The binder, an antibody Fv, covered a patch on a FeoA family protein from Thermotogaceae, where strands with exposed isoleucines lay beside polar loops and an acidic C-terminal tail. All structures and binding outcomes described here were computational estimates, and none was measured.

Target sequence: MSLSEVPVGFFATIKSVHNSPAGARLISLGFIPGASVKVVRAAPLGDPRVYNIMDKLITLRNDDANLIEVLLQDNLINLSNAPRGIYSVVNVIGGRFFKDKMAQIGVENGSIVEVIKPFLIKTNKGTFQVGRGMSGRIILRRIEE

Starting heavy and light chains: VH: QVQLQESGPGLVKPSETLSLTCTVSGFSGSNYADHWVRQAPGKGLEWLGVIYSDGTINYNTPFTSRLTISVDTSKNQFSLKLSSVTAADTAVYYCARSLGESIGHWGQGTLVTVSS VL: EIVLTQSPDFQSVTPKEKVTITCRASQSIQYRLHWYQQKPDQSPKLLIKHVFILNSGIPSRFSGSGSGTDFTLTINSLEAEDAATYYCQQYGGNLRTFGQGTKLEIK

A model of the two together, with the target as the first chain:
């Protein structure tokens, strides 16, 4: 997943940075493979965002953050990137309307989700398709493969 | 296919230590845990404890003073030692492996009788 | 300690009938419950995991439901091979516990 997709308040580990002049600048700022980064806050419209990397606060536009590939820490993954397996829901990121919509299909904090194939999930309420946009806002922890 | 097999003495004298070994074959990846479960004759299942692949161990409360679970990764084995046994410890002992949180792989069980 | 209480302890059943077994937890365990089947002189077999997810190779006549403290195993059309003892098992904390078991016999 790209760094811009990491929710505010979450930690991620840097996997790679795009090979480009912009990527080289990001590496010089401390965005290097293996480093831990926290998303500290976002501007009201979600761009730019402030990151803590190497104990420094760095502001990036989402276009620059998109050059950085990461994994969420603590075995977390969003539904849009989740391979087939069984997961617990850690967080549903959105307003009350979105949270209520996800709860209607059995997706809420602490619930169990089986990912059958990309964008197809099974919950205690049945089997549902969840589109890419909504899937990106559902944070999971793998329980079983 | 993961397979588990219990081995050890079927008869143990009171006050001695019950010792069992479970040999595990087949691939489980890195996210697994190994369990001991027992069943007294005509009774239900009783969970004894678990050792995770990261070395974390949890014992069921009644057994914390008598039970030791250990692992020998070089032999793909894990072991049970239950000290100070009595007739109440007579049971079929199962070793098992969970992948994630569900215990899906079980040994065939071995009866251990505690008798003079 | 989380205690699981099953009901009934024993049930005599006729083939093709619907059978329901319940499991009650002494405190909320959300969805952290599994069901096992054990036939005489055999090891336990994982039947349903995480309340509602069928284990690989388990027939679709088996289903599970519930959350929190109240859980149900259902066999929609009982077959003779389903005569066994059924156990629920929780993993709501660091310890595991089993229910006392429910024995099903064929009438």
């Amino acid at each position: 997943m790209s760094l811009s997709e990491v929710p505010v308040g979450f930690f991620a580990t840097i996997k790679s940075v795009h090979n480009s002049p912009a990527g080289a600048r990001l590496i010089s700022l401390g965005f290097i493979p293996g480093a831990s980064v926290k998303v500290v806050r976002a501007a009201p419209l979600g761009d730019p965002r402030v990151y803590n990397i190497m104990d420094k606060l760095i502001t990036l536009r989402n276009d620059d953050a998109n050059l950085i590939e990461v994994l969420l820490q603590d075995n977390l993954i969003n539904l849009s990137n989740a391979p087939r397996g069984i997961y617990s829901v850690v967080n549903v990121i959105g307003g009350r309307f979105f949270k209520d919509k996800m709860a209607q299909i059995g997706v809420e904090n602490g619930s169990i989700v089986e990912v059958i194939k990309p964008f197809l999930i099974k919950t205690n309420k049945g089997t549902f398709q969840v589109g890419r946009g909504m899937s990106g806002r559902i944070i999971l922890r793998r329980i079983e493969e | 296919q993961v397979q588990l097999q219990e081995s050890g003495p079927g008869l143990v004298k009171p006050s001695e230590t019950l010792s069992l070994t479970c040999t595990v074959s087949g691939f489980s990846g890195s996210n697994y845990a190994d369990h001991w479960v027992r069943q007294a004759p005509g009774k239900g299942l009783e969970w004894l404890g678990v050792i995770y692949s990261d070395g974390t161990i949890n014992y069921n409360t009644p057994f914390t003073s008598r039970l030791t679970i250990s692992v020998d990764t070089s032999k793909n084995q894990f072991s049970l030692k239950l000290s100070s046994v009595t007739a109440a410890d007579t049971a079929v002992y199962y070793c098992a492996r969970s992948l994630g949180e569900s215990i899906g792989h079980w040994g065939q069980g071995t009866l251990v009788t505690v008798s003079s | 300690e989380i205690v699981l209480t099953q009901s009934p302890d024993f049930q005599s059943v006729t083939p093709k009938e619907k059978v329901t077994i319940t499991c009650r937890a002494s405190q909320s365990i959300q969805y952290r419950l599994h069901w096992y089947q054990q036939k005489p002189d055999q090891s336990p077999k994982l039947l349903i995991k995480h309340v509602f997810i069928l284990n690989s190779g388990i027939p679709s006549r088996f289903s599970g439901s519930g959350s929190g403290t109240d859980f149900t195993l259902t066999i929609n059309s009982l077959e003779a091979e389903d005569a066994a003892t059924y156990y629920c098992q929780q993993y709501g904390g660091n310890l595991r516990t089993f229910g006392q078991g429910t024995k099903l016999e064929i009438k």

Residues were numbered sequentially along each chain, without an antibody numbering scheme. At the start, light H50, F52 and I53 in CDR-L2 covered the surface around target I86 and I112, and light Y31 in CDR-L1 lay against target S111, I112 and N124. Target E144 formed a salt bridge with light K49 and hydrogen bonds with light H50 and heavy S102. Each step was made from, and compared with, the best design so far.

In step 1, the predicted effect of heavy L99I + light F52Y was a large decrease in binding. Light F52 had rested on target I112, K122, T123 and N124, while heavy L99 in CDR-H3 only grazed target E144. The added hydroxyl may have fitted poorly, but the variant could not be placed reliably, leaving the cause unresolved. The starting design was retained.

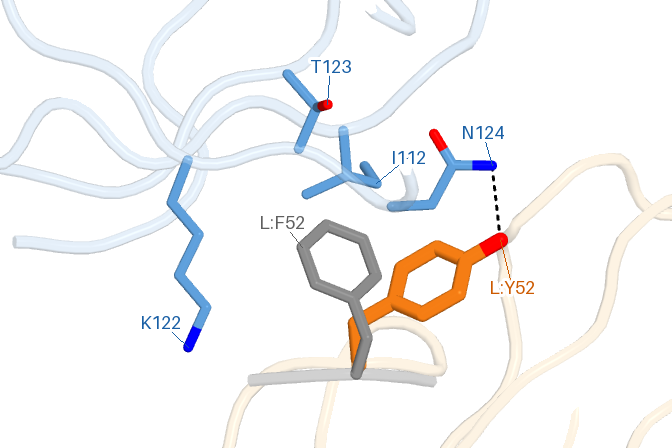
Light F52Y is shown with the old side chain in gray, the new one in orange, and target I112, K122, T123 and N124 in blue. Each close-up shows one of several predicted models, with close polar atoms joined by dashes; a bond that most other predictions lack is treated as absent in the text.

For heavy Y52E + heavy E101K, in step 2, the predicted outcome was a gain of affinity. Heavy position 52 in CDR-H2 had no lasting target contact before or after. Heavy E101 had brushed target I143 and E144, whereas the lysine brushed only I143. Reversing a negative charge beside the acidic tail plausibly eased repulsion, although neither change was tested alone. Both were carried forward.

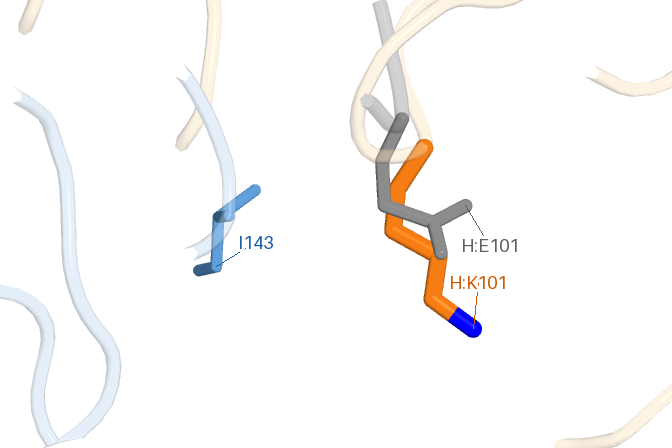
Heavy E101K is shown beside target I143.

With heavy S28T + heavy T56S, in step 3, predicted binding stayed about level. These conservative exchanges in CDR-H1 and CDR-H2 involved residues that did not steadily engage the target in either form. Light H50 lost its packing on target I143 at no evident cost. Neither change was kept.

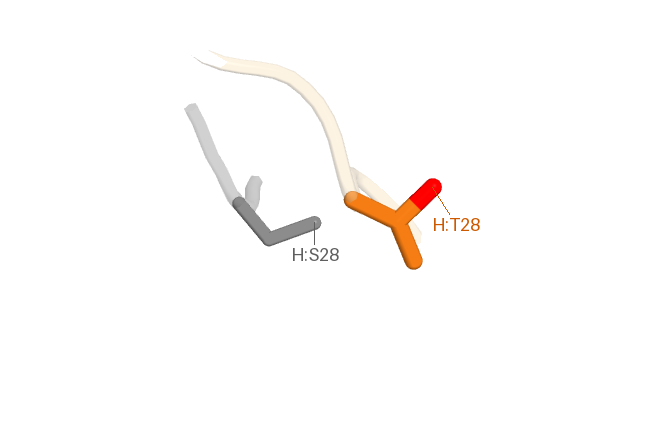
Heavy S28T is shown with no target residue near enough to draw.

Step 4 assessed light K49T + light F52S, whose modelled binding was weaker than that of the best design so far. Threonine at this framework position lost the salt bridge to target E144, and serine only skimmed the surface that the phenyl ring had covered. The binder shifted, and light Y31 no longer packed against target S111 and N124. Either change could have been responsible, and both were dropped.

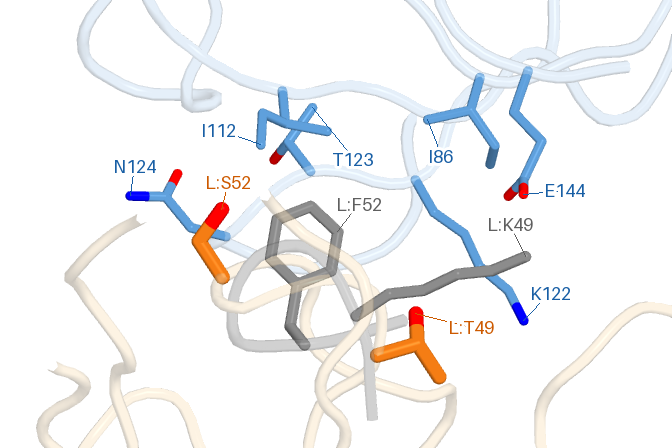
Light K49T + light F52S is shown with target I86, I112, K122, T123, N124 and E144.

In step 5, the computed effect of heavy G100V + light I53K was a large decrease in binding. Heavy G100 had lightly touched the tail, and light I53 had packed against target I86 and E114. Lysine may have been a poor partner for target I86 despite the nearby glutamate, but no dependable structure emerged to show this. The pair was discarded.

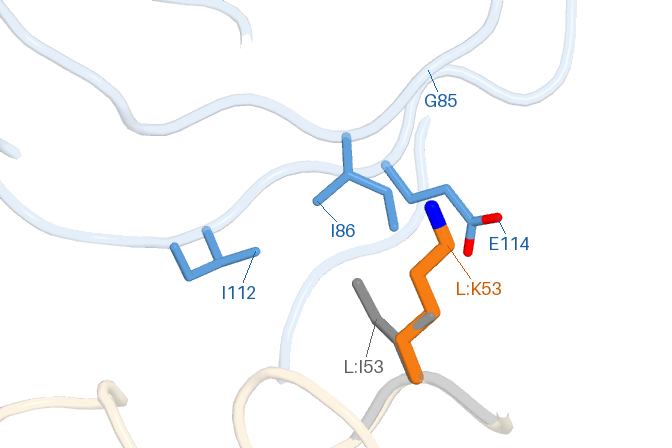
Light I53K is overlaid on the earlier design's pose, near target G85, I86, I112 and E114.

For heavy L99R + heavy G100Q, in step 6, the predicted outcome was a gain of affinity. Both positions went from marginal contact to backbone hydrogen bonds with the target's terminal E145, and the glutamine packed against target I143. Heavy S53 and S98 also gained hydrogen bonds to E145. This network apparently outweighed the loss of the salt bridge from light K49 to target E144 and the approach of heavy E52 to the like-charged E145. Both changes were carried forward.

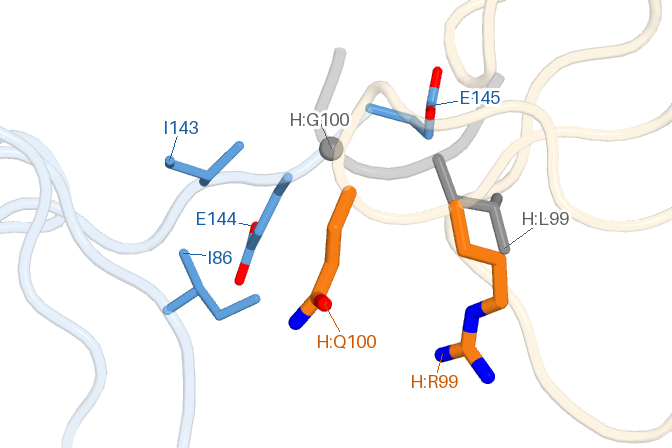
Heavy L99R + heavy G100Q is shown with target I86, I143, E144 and E145.

With heavy Q100Y + light R96Y, in step 7, predicted binding went down. Heavy Y100 lay against target E144 and E145 without the former backbone hydrogen bond, and light position 96 in CDR-L3 lost its faint contact with E145. Heavy S53 and S98 released that residue too, suggesting that aromatic packing did not replace the polar network. Neither change was kept.

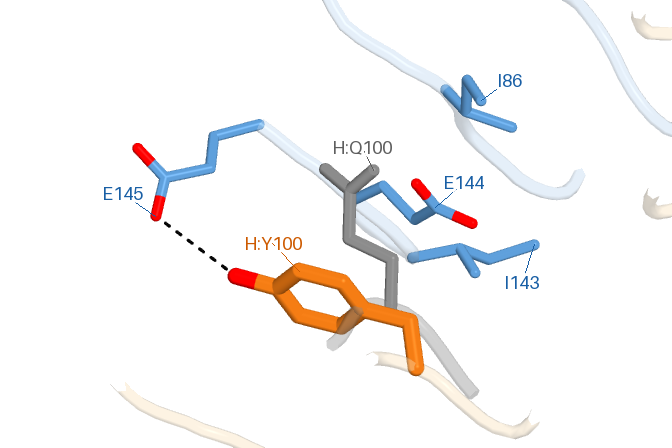
Heavy Q100Y is shown with target I86, I143, E144 and E145.

Step 8 assessed light K49V + light F52V, whose modelled binding was far weaker than that of the best design so far. Light K49 had by then rested on target I86, and light F52 still spanned target I112 and K122 to N124. Valine was perhaps too short for these contacts, though the complex was too uncertain to inspect. Both changes were dropped.

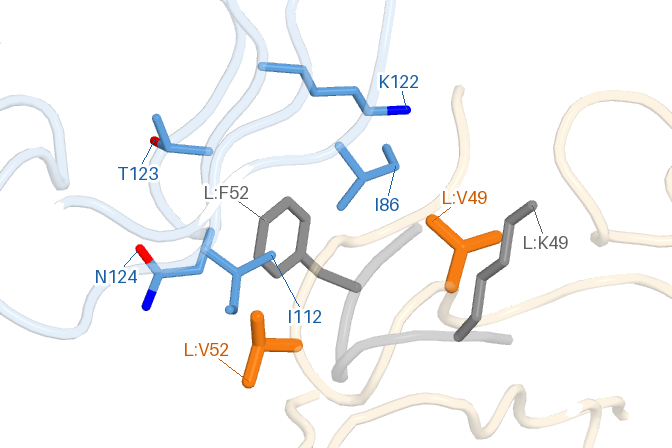
Light K49V + light F52V is shown with target I86, I112, K122, T123 and N124.

In step 9, the predicted effect of heavy K101E + light Y31G was a decrease in binding. Heavy K101 had packed against target I143 and E145, with a backbone hydrogen bond to the latter; glutamate made no steady contact, consistent with charge repulsion. Glycine gave up the tyrosine's packing and its hydrogen bond to target N124, keeping only a slight touch on target I112. The binder moved, and the pair was discarded.

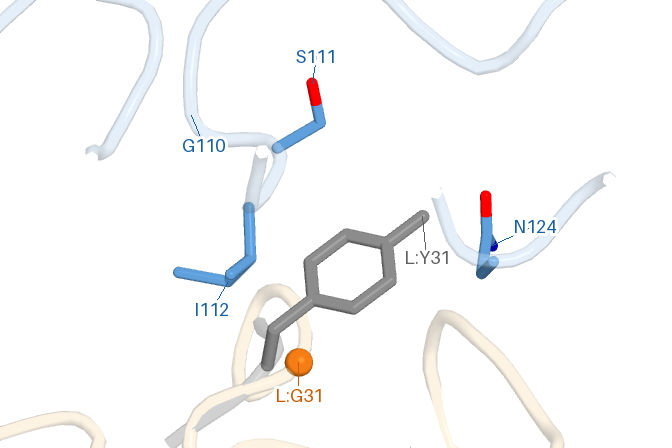
Light Y31G is shown with target G110, S111, I112 and N124.

For heavy Y32Q + light F52N, in step 10, the predicted outcome was a large loss of affinity. Heavy Y32 in CDR-H1 had scarcely reached target E145, whereas light F52 had been extensively packed. A small amide probably suited target I112 poorly, but without a reliable pose the contacts could not settle the cause. Neither change was kept.

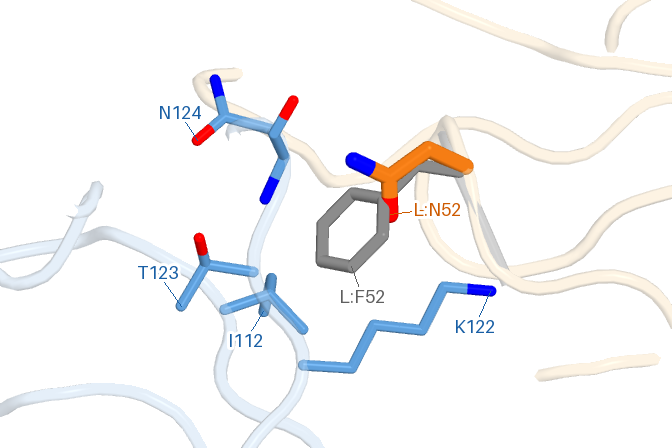
Light F52N is overlaid on the earlier design's pose, near target I112, K122, T123 and N124.

With heavy S53P + heavy S98R, in step 11, computed binding went down. Both serines had hydrogen-bonded to target E145, and neither replacement held a target contact. Heavy K101 also let go of E145. Proline lacks a hydrogen-bond donor, and arginine may have been too bulky despite its complementary charge. The serines were retained.

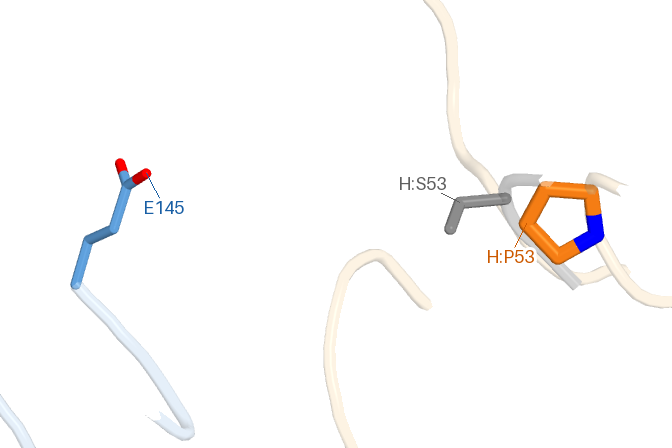
Heavy S53P is shown beside target E145.

Step 12 assessed heavy S98R + light I53L, whose predicted binding was weaker than that of the best design so far. Leucine preserved the packing on target I86 and E114 and also reached target K122. Arginine again forfeited the hydrogen bond to target E145, making it the likelier cause, although it was not isolated. Both changes were dropped.

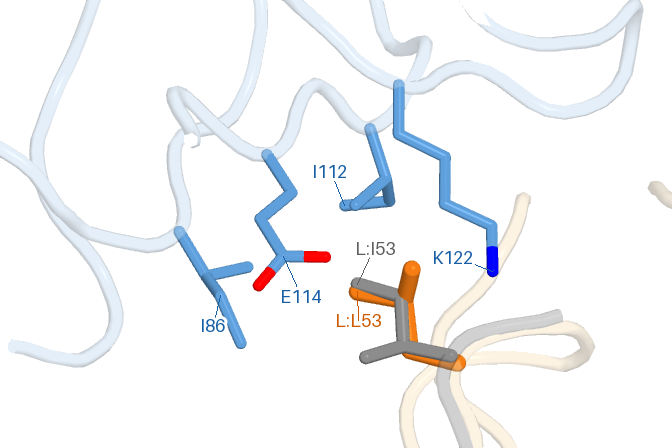
Light I53L is shown with target I86, I112, E114 and K122.

In step 13, heavy K101D + light Y31Q had essentially no predicted effect on binding. Aspartate lost the lysine's hold on target I143 and E145, and the binder shifted. Glutamine stayed against target S111 and hydrogen-bonded to the backbone of target I112, while light Q30 and R32 engaged target G110. Gains in CDR-L1 may have offset losses at the tail. The pair was not adopted.

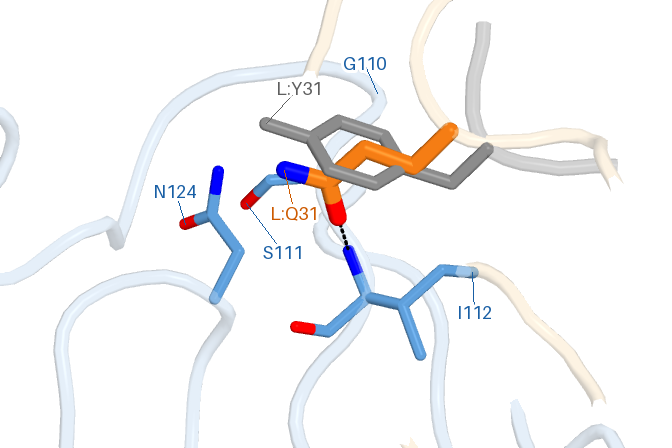
Light Y31Q is shown with target G110, S111, I112 and N124.

For heavy S53N + heavy K101D, in step 14, the predicted outcome was a large loss of affinity. Both original residues had packed against and hydrogen-bonded to target E145. Disturbing them together while placing an acid near the tail may have undone that grip, though no trustworthy pose was obtained. Neither change was kept.

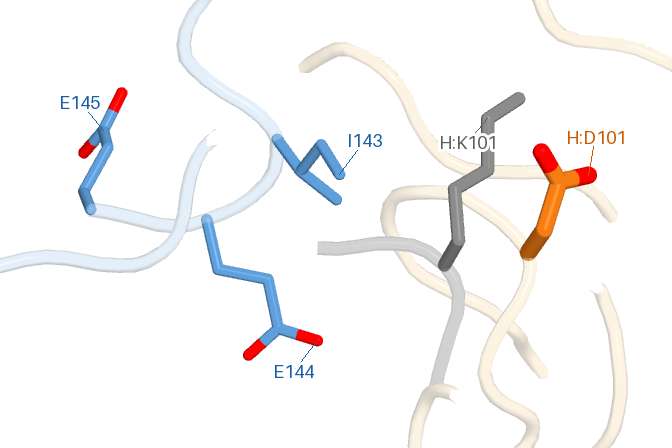
Heavy K101D is shown with target I143, E144 and E145.

With heavy S98D + heavy R99S, in step 15, modelled binding fell steeply. Both positions lost their hydrogen bonds to target E145, as did heavy S53 and K101, and the binder moved. The more negative CDR-H3 probably repelled the tail, and a restored salt bridge between light K49 and target E144 did not compensate. The pair was discarded.

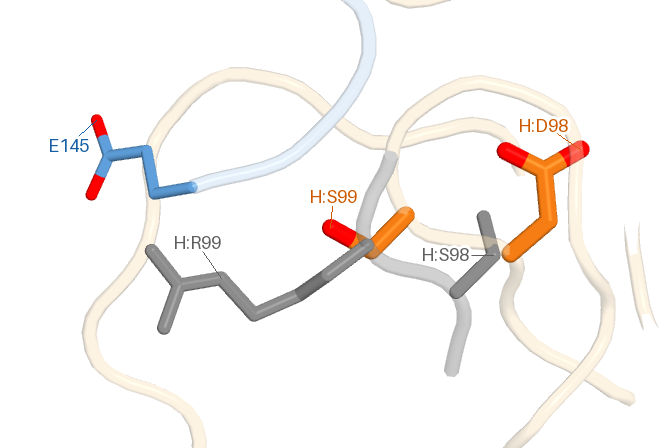
Heavy S98D + heavy R99S is shown beside target E145.

Step 16 assessed heavy S98N + light I53R, whose predicted binding was far weaker than that of the best design so far. The changes removed the hydroxyl that had bonded to target E145 and put a long, charged side chain where isoleucine had met target I86. Either could have mattered, and the variant's placement was too doubtful to say. Both were dropped.

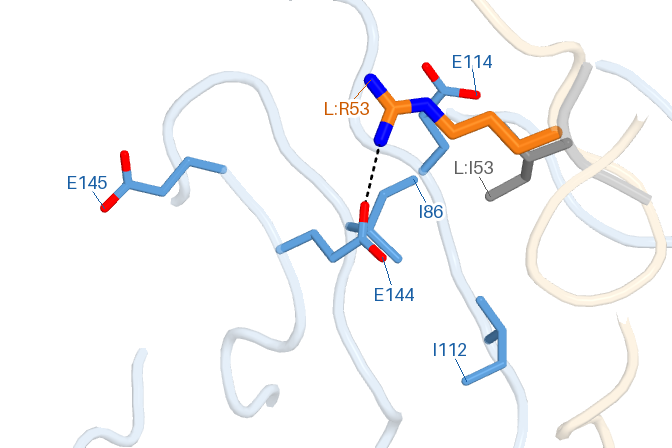
Light I53R is overlaid on the earlier design's pose, near target I86, I112, E114, E144 and E145.

In step 17, the predicted effect of heavy A33G + light Y31Q was an increase in binding. Heavy A33 in CDR-H1 had packed against target E145, which glycine only grazed. Heavy S53 lost its bond to E145 and heavy Q100 its packing on target I143, but heavy K101 gained contact with target E144. Glutamine traded the tyrosine's hydrogen bond to target N124 for one to the target I112 backbone, and light Q30 and R32 engaged target G110, as in step 13. These contacts may have paid off because heavy K101 remained, although the glycine could also have contributed. Both changes were kept.

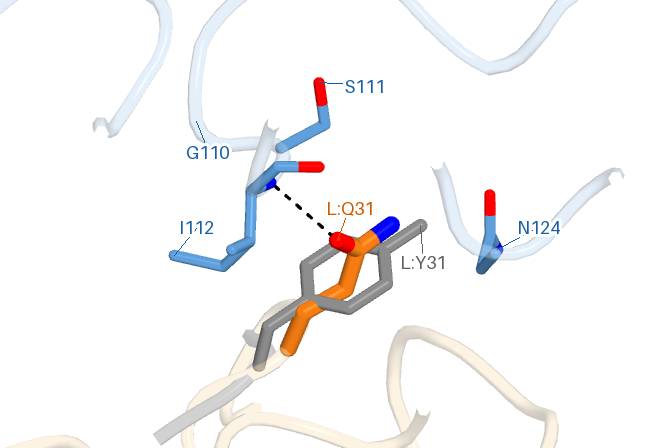
Light Y31Q is shown with target G110, S111, I112 and N124.

The overall best design therefore carried heavy A33G + Y52E + L99R + G100Q + E101K and light Y31Q. It was predicted to bind far better than the start, with moderate confidence in the modelled interface.

Final heavy and light chains: VH: QVQLQESGPGLVKPSETLSLTCTVSGFSGSNYGDHWVRQAPGKGLEWLGVIESDGTINYNTPFTSRLTISVDTSKNQFSLKLSSVTAADTAVYYCARSRQKSIGHWGQGTLVTVSS VL: EIVLTQSPDFQSVTPKEKVTITCRASQSIQQRLHWYQQKPDQSPKLLIKHVFILNSGIPSRFSGSGSGTDFTLTINSLEAEDAATYYCQQYGGNLRTFGQGTKLEIK

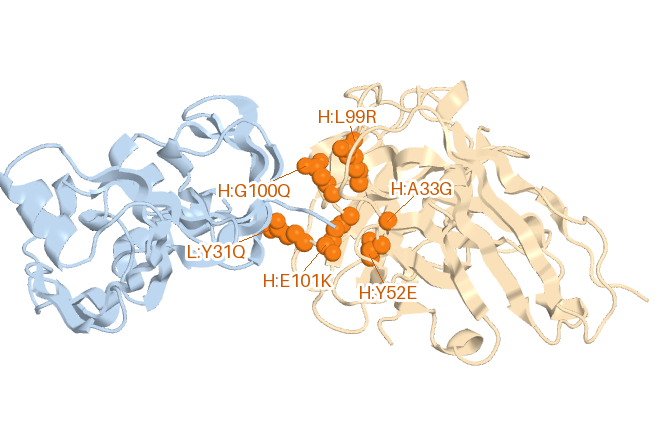
The whole final complex is shown with the target in pale blue, the binder in pale orange, and side chains that differ from the start as orange spheres.

Overall, the predictions favored nonpolar packing on the target's strands with polar contacts alongside, although paired changes left individual preferences as inferences. Light H50, F52 and I53 covered target I86 and I112. Every variant that replaced light F52 or put a charge at light position 53 fared worse, which argued for a phenyl ring at the first and an aliphatic side chain at the second. Glutamine suited light position 31, where it joined light R32 in bonding to the target backbone.

At the acidic tail, the predictions favored a polar, positively charged CDR-H3 holding target E145: a small hydroxyl at heavy S98, followed by heavy R99, Q100 and K101 with their backbone hydrogen bonds. They weighed against larger side chains at heavy position 98, acidic residues in this loop, and giving up the network around target E145 to recover the salt bridge with target E144.